Antibody substitutions at the surface of SETMAR

The target is a portion of the histone-lysine N-methyltransferase SETMAR. Its site is largely helical, with acidic side chains beside a hydrophobic patch.

Target sequence: MSESNIEIRYILKFYYKKGKNATQAAKKICDVYGPNAVSVRVAQNWFKRFQSGNFDVKDEPRSGRPVTDKVVVDAILEKIEQDRRISSYDIAEELGIDHKTVLTHLKKSWIYKKAW

Starting antibody Fv: VH: EVQLEESGGGLVTPGGSLRLSCAASGYSSSSRSRSWVRQTPEKRLEWVAFIRGRSRTTSYPDTVKGRFTISRDDAKNTLYLQMSSLQSEDTAMYYCTRMAILIENYWGRGTTLTVSS VL: QAVVTQESALTTSPGETVTLTCRSSTGALTKSNYPNWVQEKPDHLFTGLIGAYGYRMAGVPVRFSGSLIGGKAALTITGAQTEDEAIYFCALIPRHYTVFGGGTKLTVL

Predicted starting complex, target first:
Amino acid sequence: MSESNIEIRYILKFYYKKGKNATQAAKKICDVYGPNAVSVRVAQNWFKRFQSGNFDVKDEPRSGRPVTDKVVVDAILEKIEQDRRISSYDIAEELGIDHKTVLTHLKKSWIYKKAW
Amino acid sequence: EVQLEESGGGLVTPGGSLRLSCAASGYSSSSRSRSWVRQTPEKRLEWVAFIRGRSRTTSYPDTVKGRFTISRDDAKNTLYLQMSSLQSEDTAMYYCTRMAILIENYWGRGTTLTVSS
Amino acid sequence: QAVVTQESALTTSPGETVTLTCRSSTGALTKSNYPNWVQEKPDHLFTGLIGAYGYRMAGVPVRFSGSLIGGKAALTITGAQTEDEAIYFCALIPRHYTVFGGGTKLTVL
Repeated sequence: MSESNIEIRYILKFYYKKGKNATQAAKKICDVYGPNAVSVRVAQNWFKRFQSGNFDVKDEPRSGRPVTDKVVVDAILEKIEQDRRISSYDIAEELGIDHKTVLTHLKKSWIYKKAW
Repeated sequence: EVQLEESGGGLVTPGGSLRLSCAASGYSSSSRSRSWVRQTPEKRLEWVAFIRGRSRTTSYPDTVKGRFTISRDDAKNTLYLQMSSLQSEDTAMYYCTRMAILIENYWGRGTTLTVSS
Repeated sequence: QAVVTQESALTTSPGETVTLTCRSSTGALTKSNYPNWVQEKPDHLFTGLIGAYGYRMAGVPVRFSGSLIGGKAALTITGAQTEDEAIYFCALIPRHYTVFGGGTKLTVL
């Protein structure tokens, strides 16, 4: 996955939120990044995902997708809300992520939202 | 690549016993919860046993409680289901699984248990 | 105990968008039910598709997405393909156990 592919996906999300259709978005991107930067078909596929409420542009059709920081933080906070005495080891086991990742995100959660 | 392989299924008469095994490769099952899930002839999926990786706490639905025992040997990366007092309603394809809430969702190919006179 | 209900069967065509739903007899689903989606193909090949919060599992095409809409879990296939013909199970994981729906047979003609 290249940085330019991710960048193009964020720009598609921007045009979707501005009310452009996929063809308009693809044209505008190609005007800036070159005629082969994104196809109308690729833009249409992303717009369909946005229409379904899925705005995660970091995902690709590939093996081994990493878990986003927001998804992990939300999942950890939900487990704590369900059981305030749950250990970080139990959270890791239940979510299917390694314990170090849980600890990292607990620190981020305390900085942004809640003390732990 | 993660692979789960069940074994030990077969034909048993009512009241009989059987032990299923599940070998895991491609990941360490240590510190991970594991489950057995069965698919009945009616194509219904039913959870039948759960075991935590760290605490070893187990749980079972009422339909099998007292008859089924889940256990694990993390050194061999192997999960077990000991079944006793088997009844015709226990006829199913049995799968060992790792079903975490967020990321890990692994299934084996299953092993068939038939309970018949 | 909760009964998890799915459409028994749906038919779609290649290139179309189809949405499968999942609801619980105990009330509207929330993120705390952790809806998951699993695909069954012949012969008894089960594959995890979507984890909680709509997280797409490794190797799963981007055309599959999960969401929580109107108190129901939804699996949306945007641009269905013939290989998507399968049975799709919703699973809820409210605690340390799993409750499965009855499965939706998706036919792609």

All structures and outcomes here come from computation, not experiment. Antibody residues are marked VH or VL and numbered sequentially along each chain. The starting design serves as the current lead until a candidate improves on it.

1. What affinity change is expected from VH G53H, at a CDR-H2 glycine whose backbone hydrogen-bonds to target E93? None to speak of. Histidine rests against E93 but loses the hydrogen bond, perhaps an even trade, and the current lead stands.

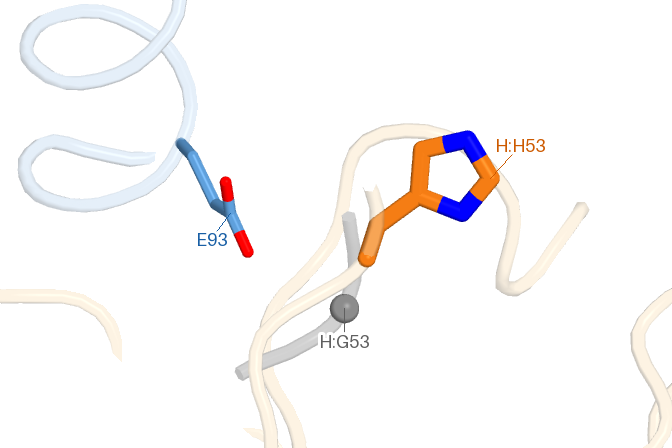
VH G53H beside target E93, with the old residue in gray, the new in orange and the target in blue. The close-ups each come from a single predicted structure, whose polar contacts are dashed; some don't hold up in repeat predictions, and the text doesn't count them.

2. VH R52 forms salt bridges with target D90, E93 and E94, while VH E104 lies against target G96. Following VH R52N and E104D, how does binding compare with the current lead? It is predicted to be comparable, and neither substitution is kept. Asparagine hydrogen-bonds to E93, and the shorter aspartate only grazes G96. The antibody shifts, losing two hydrogen bonds elsewhere, but new ones from VH R32 to the target I97 backbone and from VH S33 to E93 may compensate.

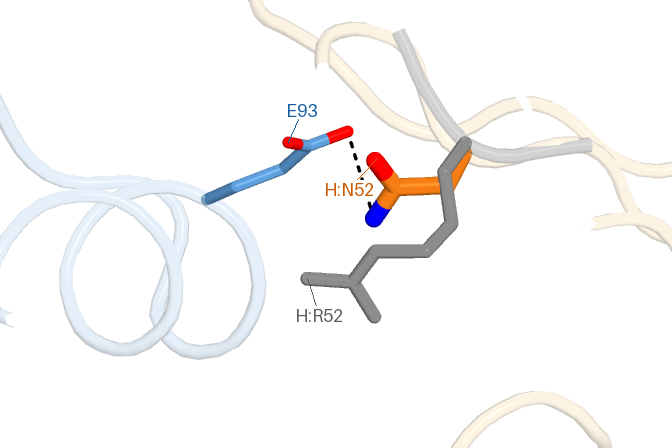
VH R52N near target E93, with the earlier antibody overlaid on the new pose.

3. VH L102, in CDR-H3, touches target V71 and L95 and shares a backbone hydrogen bond with L95. Would VH L102F hold the target more firmly? No, less firmly by prediction, so leucine stays. The candidate cannot be placed reliably, leaving its contacts unknown. The aromatic ring may be too bulky for this hydrophobic patch.

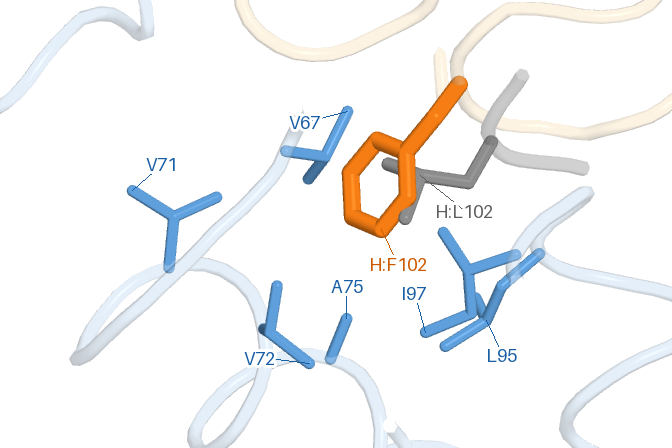
VH L102F among target V67, V71, V72, A75, L95 and I97.

4. Is VH S31Q, at a CDR-H1 serine that only brushes target E93, a gain or a loss? Seemingly neither, as modelled, and it is set aside. Glutamine makes equally faint contact despite its length, suggesting a position on the rim of the interface.

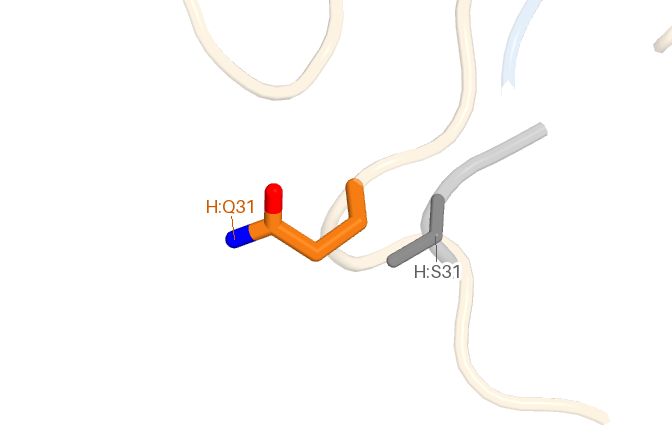
VH S31Q, with no target residue near enough to show.

5. What happens to binding with VL H96Y, at a CDR-L3 histidine that scarcely reaches target E94? Predicted binding increases, and this candidate becomes the current lead. Tyrosine has no lasting target contact, but the pose changes and neighboring VL R95 now meets target E94 and forms a salt bridge with target D83, while also nearing the target's positive K79. The benefit is probably indirect, through the placement of the loop.

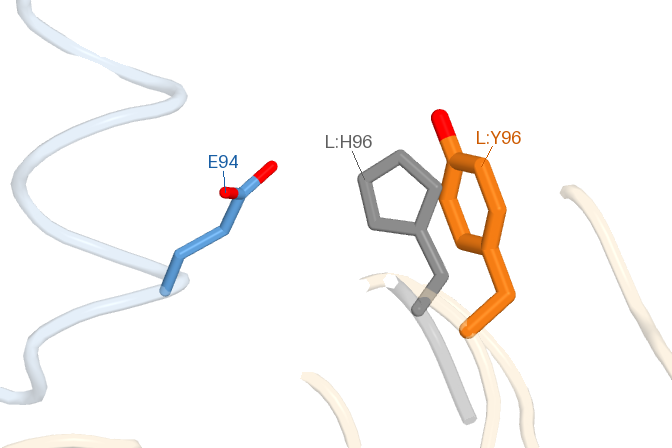
VL H96Y and target E94.

6. What change in affinity should be expected from VH S31R, at the serine just within reach of target E93? Little or none, so the current lead remains. The pose moves, yet arginine still only skims E93. A positive charge near an acidic surface apparently adds little unless it finds a partner.

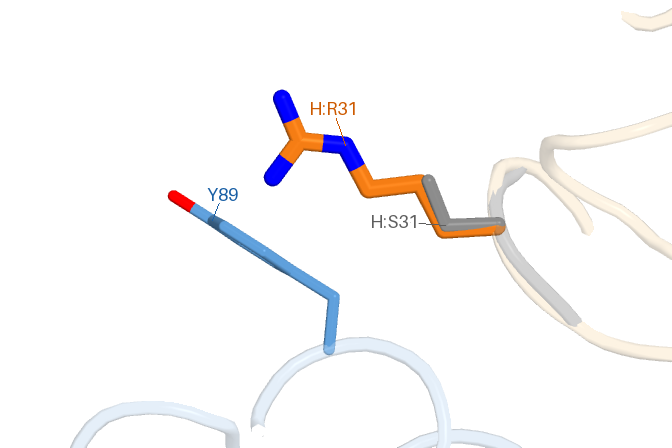
VH S31R and target Y89, with the earlier antibody overlaid on the new pose.

7. VH S33 rests on target E93 and hydrogen-bonds to it through its backbone, and VH E104 touches target G96. After VH S33G and E104Q, how does the candidate compare with the current lead? It is predicted to bind worse and is dropped. Glycine retains the hydrogen bond without the packing, and glutamine makes no consistent contact. Despite some new contacts in the altered pose, VH R98 and I103 lose their hydrogen bonds to the target backbone at E93 and L95. That disruption may explain the loss, though neither substitution can be blamed alone.

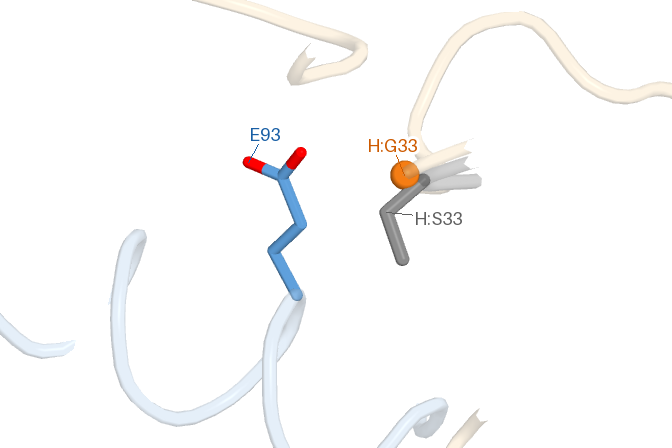
VH S33G at target E93, with the earlier antibody overlaid on the new pose.

8. VH A100 touches target L95, and VL Y53 lies across target V71, D74 and A75. Would VH A100W with VL Y53R give a firmer hold? No, the predicted hold is far weaker, and both are discarded. No dependable pose emerges. Tryptophan may crowd the interface, or arginine may replace the aromatic packing poorly, but their effects cannot be separated.

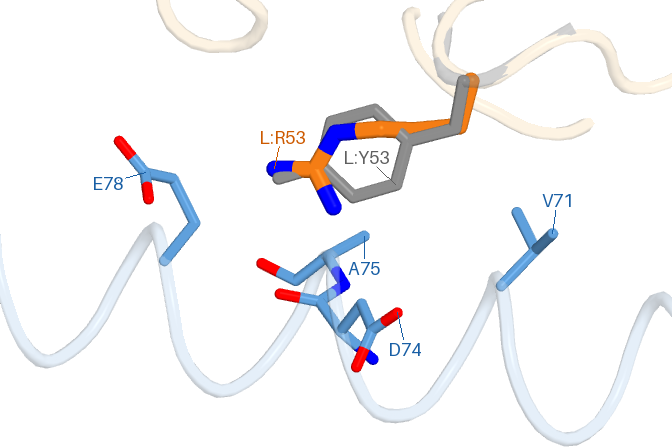
VL Y53R overlaid on the earlier pose, beside target V71, D74, A75 and E78.

9. VL R95 forms salt bridges with target D83 and E94 but sits near target K79. Is VL R95Y a gain or a loss? The prediction is a wash, and arginine stays. In a shifted pose, tyrosine leans on target E93 and E94. This packing, with relief from charge repulsion, may offset the missing salt bridges.

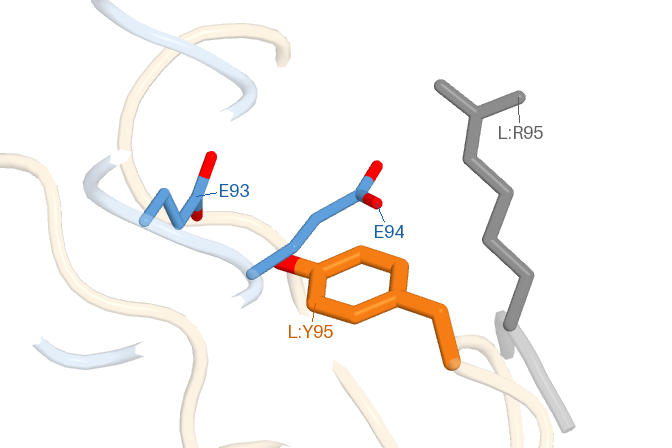
VL R95Y with target E93 and E94, the earlier antibody overlaid on the new pose.

10. VH S31 grazes target E93, while VH I103 contacts target I97 and bonds backbone to backbone with target L95. What happens on introducing VH S31G and I103R? Computed binding increases, and both enter the current lead. The pose adjusts, but glycine and arginine keep the same partners. The contacts do not explain the gain or show which substitution supplies it.

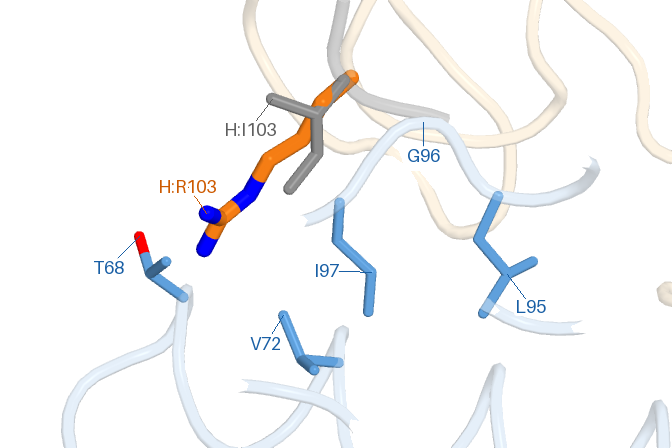
VH I103R among target T68, V72, L95, G96 and I97.

11. What affinity change is expected from VH R103H, where arginine touches target I97 and hydrogen-bonds to the target L95 backbone? Nothing appreciable, so arginine is retained. Histidine preserves the backbone bond and gives up the I97 contact, suggesting that the main chain matters more here than the particular side chain.

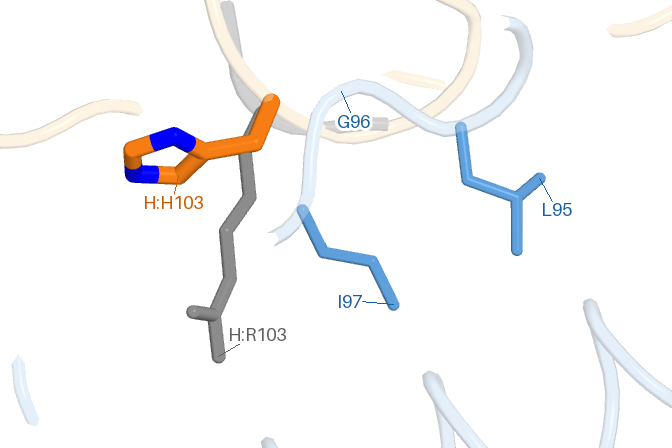
VH R103H near target L95, G96 and I97, with the earlier antibody overlaid on the new pose.

12. VH L102 now nestles against target V71, V72 and L95, with its backbone bond to L95 intact. Following VH L102I, how does the antibody compare? It is predicted to bind better and becomes the current lead. Isoleucine keeps both L95 interactions and exchanges V71 and V72 for target V67. As the pose shifts, VL Y34 loses contact with target K79, and VL Y53 with target D74. Branching nearer the backbone may suit this patch without adding phenylalanine's bulk.

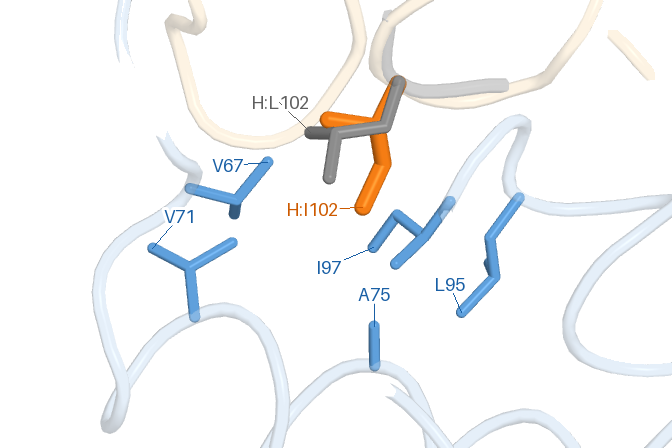
VH L102I among target V67, V71, A75, L95 and I97, with the earlier antibody overlaid on the new pose.

13. Would VL R95K, replacing the arginine that bridges target D83 and E94, tighten the hold? No, the modelled hold loosens, and the current lead stands. Lysine hardly reaches either acid, and the shifted pose separates VH I101 from target K79. Charge alone seems insufficient: arginine's broad tip can engage both acids and tyrosine offers packing instead, whereas lysine does neither here.

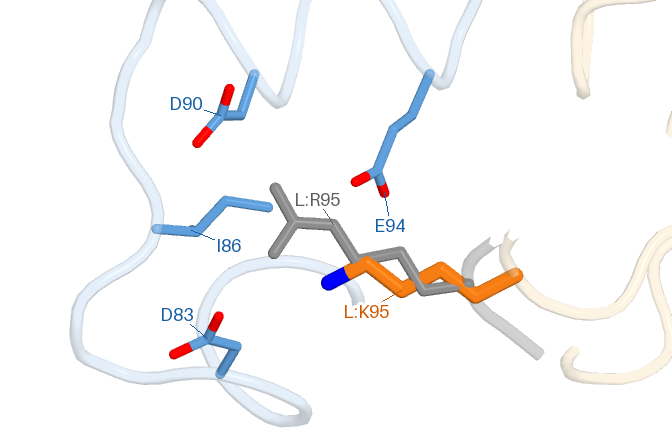
VL R95K near target D83, I86, D90 and E94.

14. Is VL G54S, at a CDR-L2 glycine with no stable target contact, a gain or a loss? Seemingly a loss in predicted binding, so glycine stays. Serine brushes target V71 and the pose moves. VH I102 gains target V72, but VL Y53 leaves V71, VH I101 leaves target K79, and VL Y34 loses its hydrogen bond to target Q82. Even a small side chain may disturb how this loop sits.

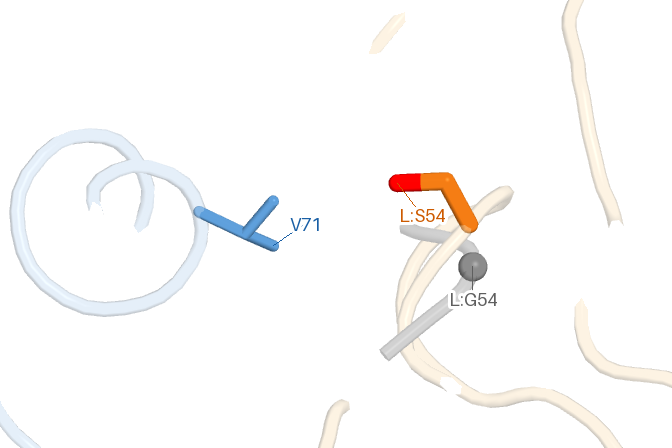
VL G54S beside target V71.

The best design is candidate 12, carrying VH S31G, L102I and I103R with VL H96Y. It is predicted to bind far better than the starting antibody, with moderate confidence in its modelled interface.

Final sequence: VH: EVQLEESGGGLVTPGGSLRLSCAASGYSSSGRSRSWVRQTPEKRLEWVAFIRGRSRTTSYPDTVKGRFTISRDDAKNTLYLQMSSLQSEDTAMYYCTRMAIIRENYWGRGTTLTVSS VL: QAVVTQESALTTSPGETVTLTCRSSTGALTKSNYPNWVQEKPDHLFTGLIGAYGYRMAGVPVRFSGSLIGGKAALTITGAQTEDEAIYFCALIPRYYTVFGGGTKLTVL

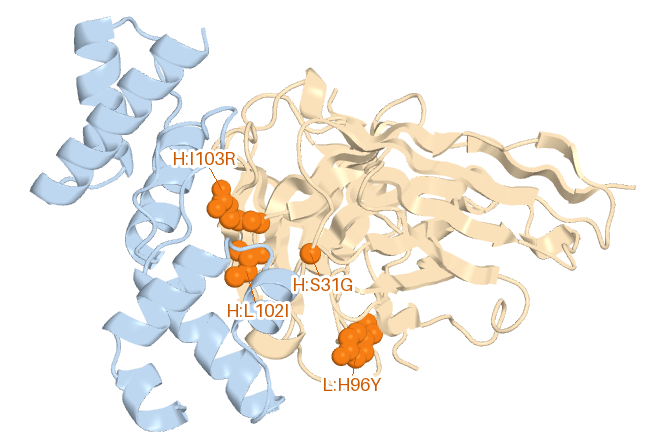
The final complex, with the target pale blue, the antibody pale orange and the substituted side chains as orange spheres.

The predictions favor a CDR-H3 whose backbone at VH 101 to 103 hydrogen-bonds to target E94 and L95. Aliphatic side chains suit VH 101 and 102, with isoleucine the best tried at 102, while 103 accepts arginine or histidine. The target's acidic residues are met by VL R95, apparently helped by VL Y96, and by VH S33 and R52, although the VH R52 salt bridges seem replaceable. Tyrosines at VL 34, 53 and 55 cover the adjoining surface. The final model also brings VL R56 and nearby framework against the target loop from D56 to S63, contacts that no substitution tests directly.

The predictions give no reason to lengthen VH 31. They disfavor phenylalanine at VH 102, lysine at VL 95 and serine at VL 54, along with the combination of VH S33G and E104Q and, most strongly, VH A100W with VL Y53R.